# Substitutions in a minibinder directed at the peptidase HycI

A glycine, the one amino acid without a side chain, lies among charged and aliphatic neighbours in the largely helical site considered here. The target was the hydrogenase maturation peptidase HycI from a Candidatus Bathyarchaeota archaeon, and the binder was a 63-residue miniprotein. All structures and outcomes below were computed, and none was measured.

Target sequence: MLMRCLSDWLRNYRRLVILGIGNPMRGDDRVGVEIVTLLRGRVPDKVKIIDCQTVPENFIGEIRRFSPSHVLMIDAAHFGGYPGEARLIKPEMISGISISTHNVPLSVLAEVIEKTVGAEVMLLAIQPRRIGFEEEMSVEARRSARKIAGVLLEVLSDEDI

Starting binder sequence: METLNEFRETLKEIFKKHNVSFGDDEIVLKALAPDPDTGELKEYEVYFDPDSNSFEYEEIEED

Co-folded model of the target and the binder:
Amino acid sequence: MLMRCLSDWLRNYRRLVILGIGNPMRGDDRVGVEIVTLLRGRVPDKVKIIDCQTVPENFIGEIRRFSPSHVLMIDAAHFGGYPGEARLIKPEMISGISISTHNVPLSVLAEVIEKTVGAEVMLLAIQPRRIGFEEEMSVEARRSARKIAGVLLEVLSDEDI
Amino acid sequence: METLNEFRETLKEIFKKHNVSFGDDEIVLKALAPDPDTGELKEYEVYFDPDSNSFEYEEIEED
């Protein structure tokens, strides 16, 4: 299901920015950062990886400079799924989802990117089990991060998809 | 590339659309925009100022 959704969304992408969003000090809230760490150095040149941690709003200039057709945000979010569940969410559906971003809600950030960069934006949300300060990632989130990274690498390895 | 004024107006429209509350926490974004006199791309901190009820900016100094 996730691979098909990603493949459909990225079918004709030209340049992609992947934003890893999360707090490394808060359990499963690091999952977005973990996933981009797993991807680093393994994606095509038309894909740019940015480790945003908790401040994705600081990278709008860098995103604009890359001129992407698509931007994928990866973050932990409470969407009522099971721990480690991943879902590809349109920006307009982000409202009401618990977000790790401190100053700017992801729904707002997504629209800022859409309007000022001109890219299509999606959120790849992972349901956390725990996000306590200094907690380790749960087994579920760690397993999900590895699976998602593998799916992304597979989707991005075929330039004609 | 859009001008700094266009970027600020876009932010205002988006934040109003989403009913974003500007409490004690400052909202700051880093933006890249051409200098209106020279056309040189420069970085700015763009922040909401409750006194002016608008997004203000400061050029980020680079050495």

The starting binder could not be placed reliably on the target. It served as the first working design, meaning the best so far, from which each new design was made and against which it was judged.

## Design 1: Met1→Tyr + Val28→His

Met1→Tyr + Val28→His was predicted to be neutral. The substitutions put aromatic, hydrogen-bonding side chains at the binder's N-terminus and in a loop, but the arrangement of the complex remained uncertain, so no contacts could be assigned. Neither was kept.

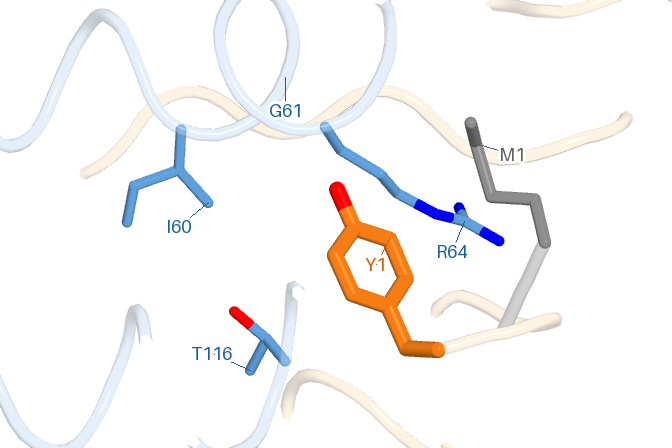
Met1→Tyr near target Ile60, Gly61, Arg64 and Thr116, with the old binder laid onto the new pose (old side chain gray, new one orange, target residues blue). These views use one predicted model apiece and draw its polar contacts as dashes; a bond that most other predictions lack is treated as absent in the text.

## Design 2: Phe15→Leu + Leu32→Ile

The combination Phe15→Leu + Leu32→Ile was predicted to be harmful. It removed an aromatic ring from the binder's first helix and added β-branching to its first strand. With no dependable pose before or after, contacts could not explain the decline, and the starting sequence was retained.

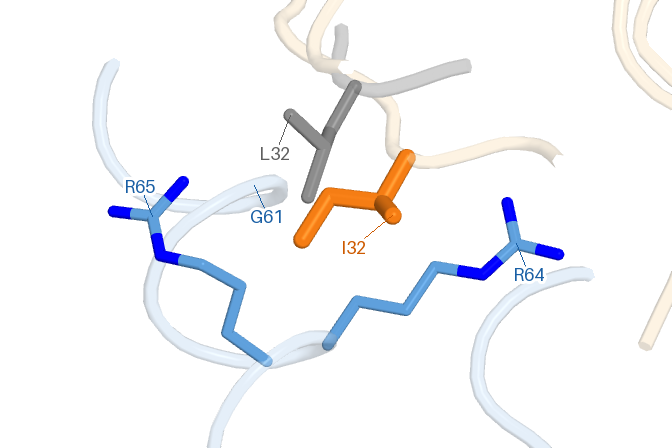
Leu32→Ile beside target Gly61, Arg64 and Arg65.

## Design 3: Glu26→Pro + Leu29→Phe

Glu26→Pro + Leu29→Phe was predicted to be helpful and became the working design. A defined complex now emerged, with Phe29, on the first strand, resting against target Glu57 and Val112, while Pro26 in the preceding loop only grazed target Asn103. The ring may have supplied a broad nonpolar anchor and the proline may have stiffened the loop, although their contributions were not separated.

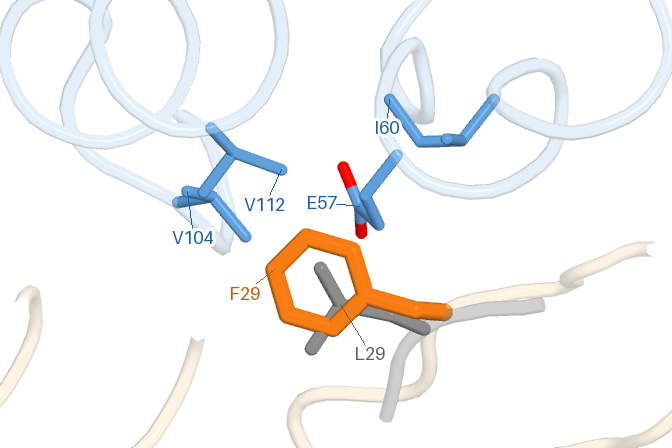
Leu29→Phe among target Glu57, Ile60, Val104 and Val112.

## Design 4: Glu2→Leu + Ala31→Val

With Glu2→Leu + Ala31→Val, the prediction was again of a helpful change, and both were carried forward. Leu2, near the N-terminus, lay against target Thr116 as the glutamate had, but offered a nonpolar surface. On the strand, Ala31 had merely brushed target Gly61, whereas Val31 made firm contact with target Ile60. Binder Lys30 also gained a backbone-to-backbone hydrogen bond with Ile60, suggesting that the strand had settled more closely onto the site.

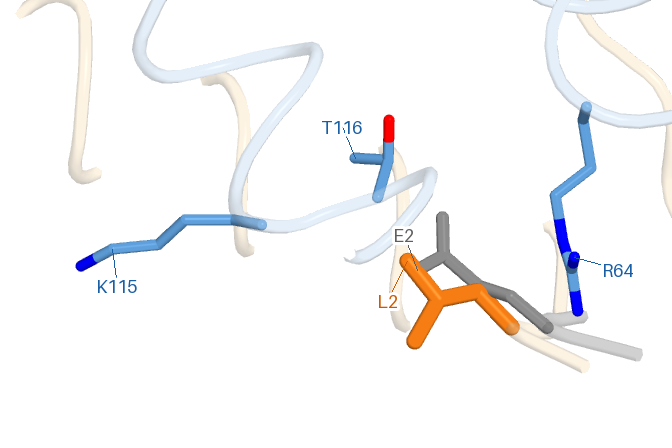
Glu2→Leu near target Arg64, Lys115 and Thr116.

## Design 5: Val28→Ile + Glu43→Asp

Val28→Ile + Glu43→Asp, a conservative pair, was predicted to be helpful and was adopted. Loop residue 28 stayed in marginal contact with target Glu57 and Asn58. On the second strand, Asp43 formed a salt bridge with target Arg65, which Glu43 had scarcely reached. The shorter side chain probably positioned its carboxylate better, though a contribution from Ile28 could not be excluded.

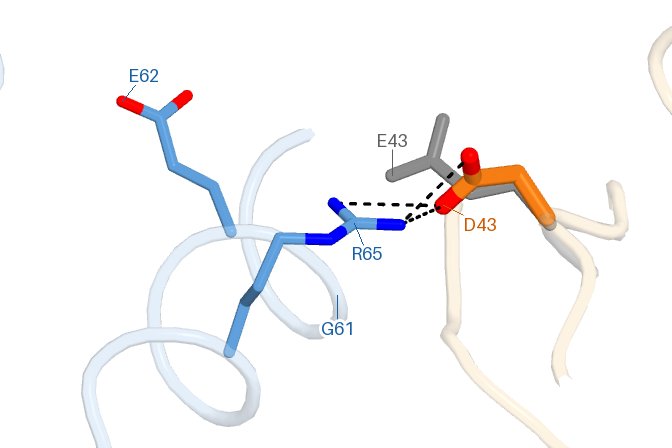
Glu43→Asp beside target Gly61, Glu62 and Arg65.

## Design 6: Ile14→His + Val31→Leu

Ile14→His + Val31→Leu was predicted to be very harmful and was discarded. Ile14, on the first helix, had nestled among target Val108, Glu111, Val112 and Lys115, and Val31 had met target Ile60. Afterwards the binder had no reliable placement. A polar ring may have suited the valines poorly, or leucine may have been the wrong shape for the space beside Ile60.

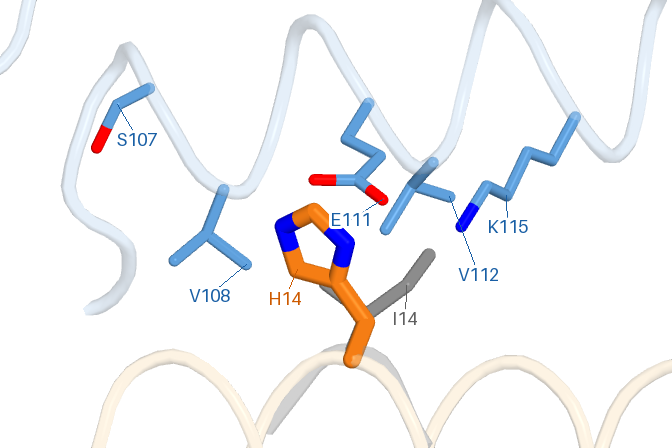
Ile14→His near target Ser107, Val108, Glu111, Val112 and Lys115, with the variant laid onto the earlier design's pose.

## Design 7: Phe29→Tyr + Leu32→Thr

For Phe29→Tyr + Leu32→Thr, the predicted effect was strongly harmful, so the working design stood. Phe29 had contacted target Glu57 and Val112, and Leu32 had covered target Gly61 and Arg65; the variant lacked a well-defined pose. Both substitutions brought a hydroxyl to the strand's contact surface, where burial without a partner would be costly. Threonine would also cover less of the space left open by the glycine.

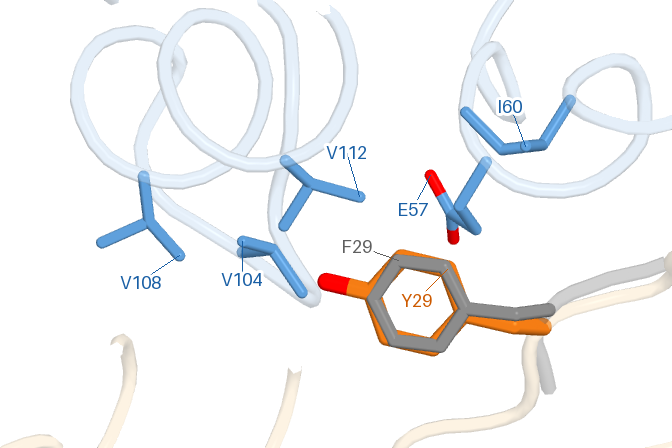
Phe29→Tyr among target Glu57, Ile60, Val104, Val108 and Val112.

## Design 8: Ile14→Trp + Asp43→Glu

Ile14→Trp + Asp43→Glu was predicted to be severely harmful and was dropped. The complex became uncertain, leaving no dependable counterpart to the Ile14 contacts or the Asp43 salt bridge with target Arg65. Glu43 had been compatible with a defined pose earlier, which cast more suspicion on the bulky indole, plausibly too large for the niche by target Val108 and Val112.

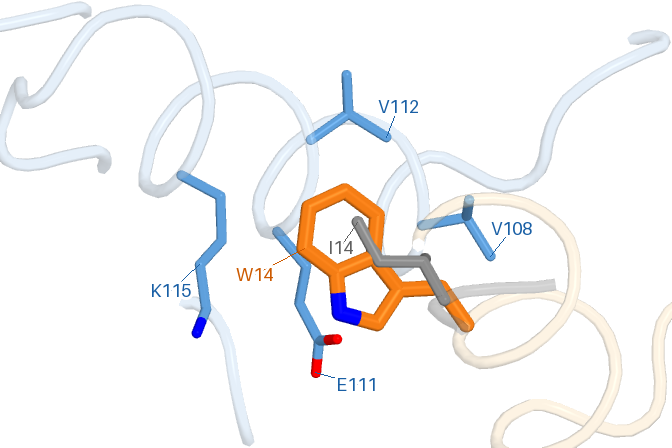
Ile14→Trp beside target Val108, Glu111, Val112 and Lys115.

## Design 9: Phe29→Leu + Lys30→Glu

The strand substitutions Phe29→Leu + Lys30→Glu were predicted to be highly harmful and were rejected. Leu29 kept target Glu57 but exchanged Val112 for Ile60, while binder Phe7 lost target Ile60 and binder Ile27 lost target Val104. Glu30 preserved the lysine's backbone hydrogen bonds with target Glu57, Ile60 and Gly61, and its contact with target Asn58. Those bonds were thus insufficient by themselves. Poorer nonpolar packing, or a new negative charge near Glu57, could have been responsible.

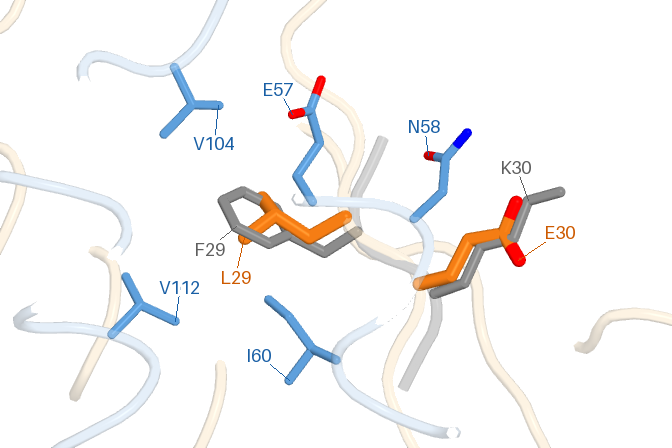
Phe29→Leu + Lys30→Glu near target Glu57, Asn58, Ile60, Val104 and Val112.

## Design 10: Thr10→Gln + Val31→Met

Thr10→Gln + Val31→Met was predicted to be harmful, and neither was retained. Helix residue 10 lay against target Lys115 in both forms. Met31, however, contacted target Arg64 in place of Ile60, and binder Phe7 also parted from Ile60. The long, flexible methionine seemed to reach past the surface that the compact valine had covered.

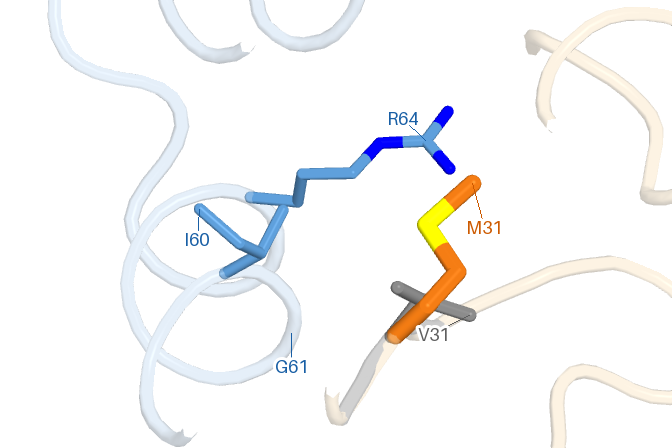
Val31→Met beside target Ile60, Gly61 and Arg64.

## Design 11: Phe7→Val

On its own, Phe7→Val was predicted to be helpful, and it entered the working design. Phe7, on the first helix, had touched target Ile60 and Thr116, whereas Val7 made no persistent contact with the target. Elsewhere, binder Phe29 gained target Val104 and binder Leu32 gained target Arg64. Removing the ring may have let the strand seat better, so that giving up a local contact benefited the interface as a whole.

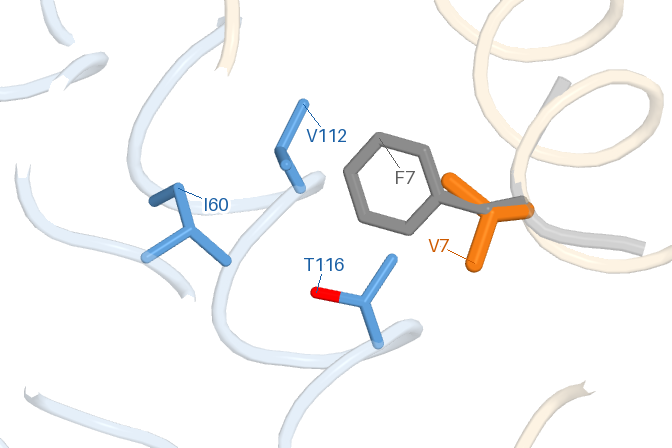
Phe7→Val near target Ile60, Val112 and Thr116.

## Design 12: Leu11→Phe + Ile14→Val

Leu11→Phe + Ile14→Val, both on the first helix, was predicted to be very harmful and was set aside. Phe11 added target Thr116 to the leucine's contact with Val112, while Val14 kept target Val108, Glu111 and Val112 but fell short of Lys115.

Other contacts appeared: binder Leu2 hydrogen-bonded through its backbone to target Arg64, Thr10 met target Thr116, and Ile27 met target Glu57. However, binder Phe29 lost target Val112 and Val31 lost target Ile60. Redistributing bulk along the helix had apparently displaced the strand's nonpolar anchors.

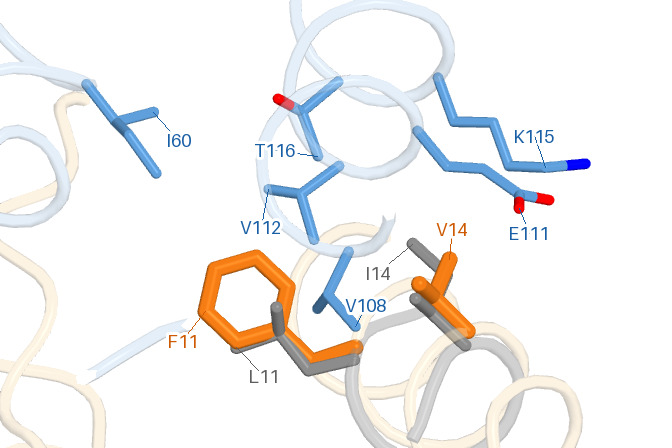
Leu11→Phe + Ile14→Val among target Ile60, Val108, Glu111, Val112, Lys115 and Thr116.

## Design 13: Asp37→Lys

The charge reversal Asp37→Lys was predicted to be harmless, without offering a gain. This loop position had no lasting contact with the target in either form, consistent with its indifference to charge. Asp37 was left in place.

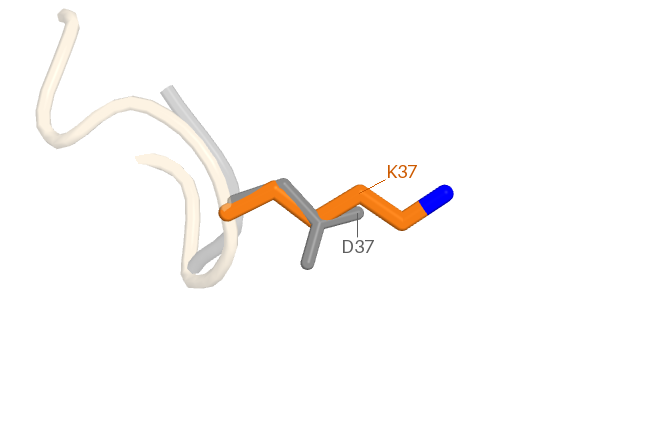
Asp37→Lys, with no target residue close enough to be drawn.

## Design 14: Glu9→Lys + Lys16→Glu

Glu9→Lys + Lys16→Glu was predicted to be harmful and was not adopted. Neither helix position engaged the target consistently before or after the exchange. Binder Lys17 came close to the like charge of target Lys115, but that alone was a weak explanation; altered charge pairing within the helix was another possibility.

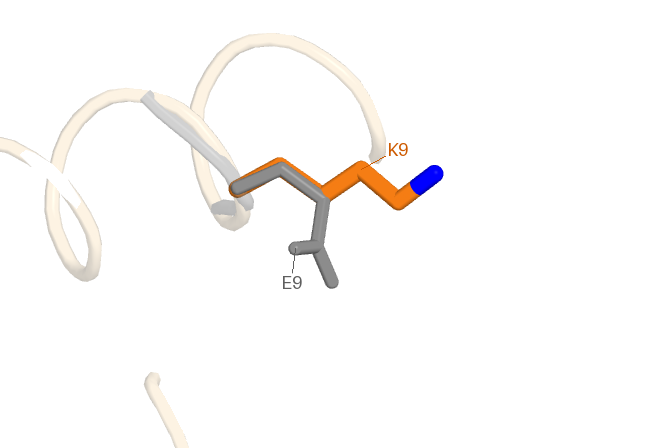
Glu9→Lys, with no target residue near enough to appear.

## Design 15: Val31→Ala + Pro50→Val

Making Val31→Ala + Pro50→Val was predicted to be strongly harmful, and the working design was unchanged. Ala31 gave up target Ile60 and only skimmed Gly61, much as it had earlier. Loop residue 50 stayed clear of the interface, and binder Lys17 again approached target Lys115. An underfilled space beside Ile60 was the likeliest cause, although losing the proline could have affected the binder's fold.

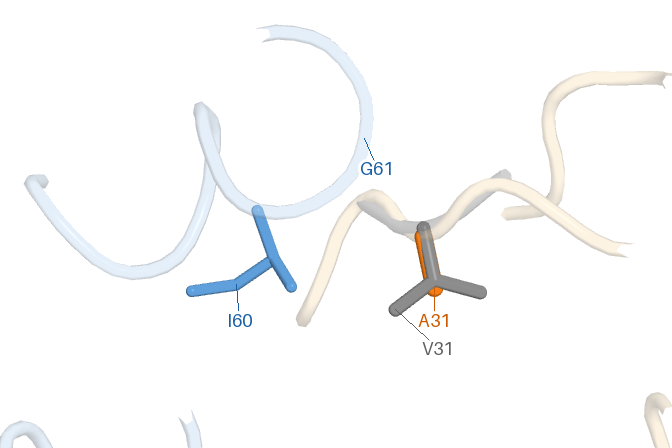
Val31→Ala beside target Ile60 and Gly61.

## Design 16: Asp24→Ala + Asp37→Lys

Together, Asp24→Ala + Asp37→Lys were predicted to be neutral and were not carried forward. Neither loop position had a regular partner on the target, with or without its acidic side chain. Binder Ile14 lost target Lys115, suggesting that this particular contact was dispensable.

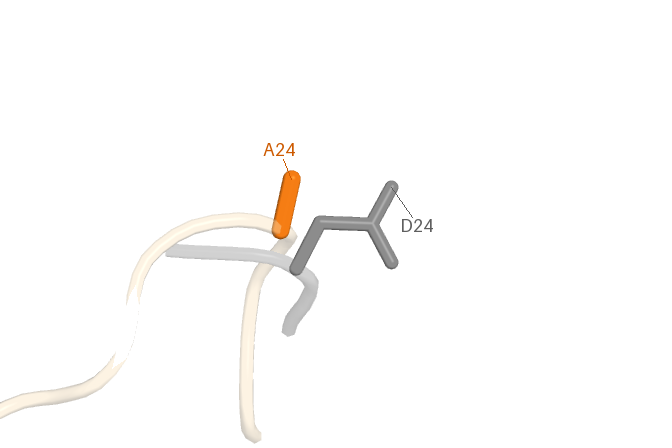
Asp24→Ala, with no target residue within drawing range.

## Design 17: Val20→Lys

Val20→Lys was predicted to be harmful, so valine was retained. In the loop after the first helix, Val20 had lightly touched target Val108; Lys20 lay against target Pro105 instead, and binder Lys17 drew near target Lys115. The new contact brought no net benefit, perhaps because it put a charge at a nonpolar edge of the site.

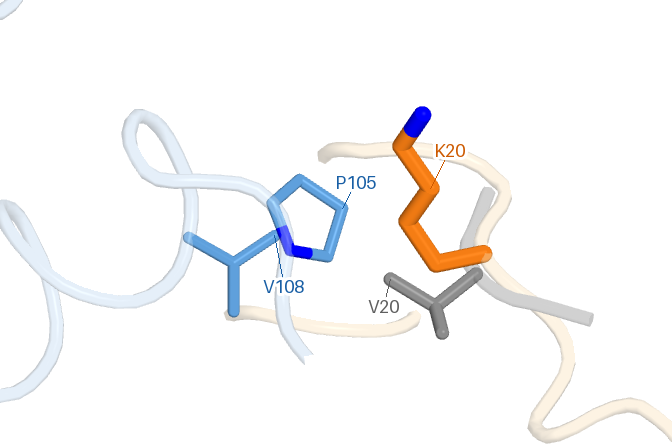
Val20→Lys near target Pro105 and Val108.

## Design 18: Ile28→Leu + Val31→Phe

Ile28→Leu + Val31→Phe was predicted to be severely harmful and was rejected. Residue 28 remained at the fringe of target Glu57 and Asn58. Phe31 kept target Ile60 and extended to Val112 and Thr116, but binder Leu32 lost target Arg64, and binder Lys17 neared target Lys115. The ring may have wedged the strand out of position, in keeping with the poor showing of the other designs that enlarged Val31.

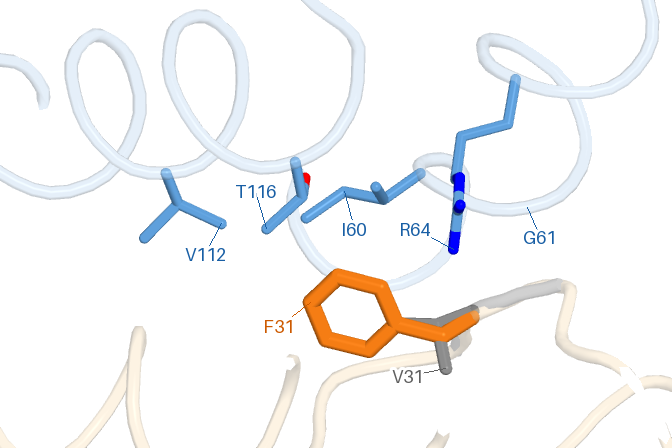
Val31→Phe among target Ile60, Gly61, Arg64, Val112 and Thr116.

## Design 19: Asp43→Tyr

Asp43→Tyr was predicted to be harmless but no improvement, and aspartate was kept. Tyr43 replaced the salt bridge with a hydrogen bond to target Arg65 and lay against both that arginine and target Gly61, which may have compensated. Binder Phe29 lost target Val104. Binder Lys17 approached target Lys115 here too, so that proximity was unlikely to explain the earlier declines by itself.

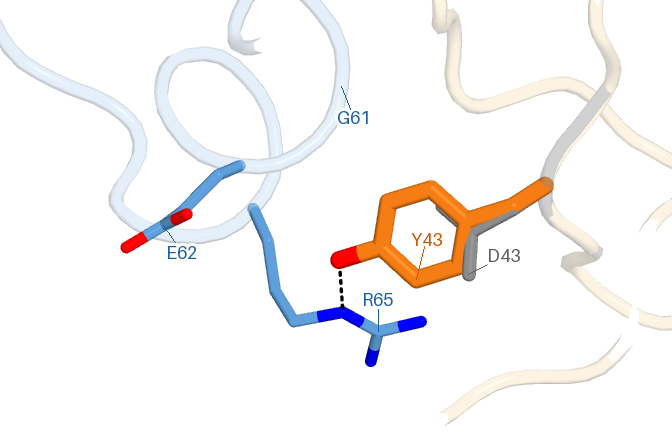
Asp43→Tyr beside target Gly61, Glu62 and Arg65.

## The resulting binder

Design 11 was the best overall, with a confidently modelled interface and a large predicted improvement over the start. It carried Glu2→Leu + Phe7→Val + Glu26→Pro + Val28→Ile + Leu29→Phe + Ala31→Val + Glu43→Asp.

Final binder sequence: MLTLNEVRETLKEIFKKHNVSFGDDPIIFKVLAPDPDTGELKDYEVYFDPDSNSFEYEEIEED

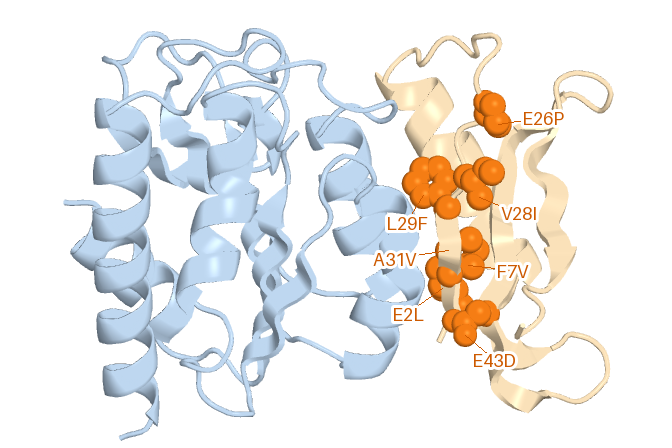
The whole final complex, with the target pale blue, the binder pale orange and side chains that differ from the start shown as orange spheres.

## What the predictions favored at this site

The predictions favored a closely fitted, largely nonpolar strand. Binder position 29 did best as phenylalanine against target Glu57, Val104 and Val112, position 31 as valine against target Ile60, and position 32 as leucine across target Gly61, Arg64 and Arg65. Binder Lys30 tied the strand to target Glu57, Ile60 and Gly61 through its backbone, and binder Ile27 covered target Val104.

On the helix, medium-sized aliphatic residues were favored at positions 11 and 14, facing target Val112 and, for Ile14, also Val108. Valine was preferred to phenylalanine at position 7. Binder Phe15 added contact with target Val108, while Lys17 and His18, which were never varied, gave target Glu111 a salt bridge and a hydrogen bond. Binder position 43 was best served by a side chain able to engage target Arg65, either aspartate or tyrosine.

The predictions disfavored lysine at binder position 20 and designs that resized Val31, replaced Ile14 or Phe29, or put hydroxyls at positions 29 and 32, although all of these except the lysine were tested only in pairs. Charge at loop positions 24 and 37 mattered little. Overall, the modelled site favored side chains that fitted together over those that simply reached more of the target.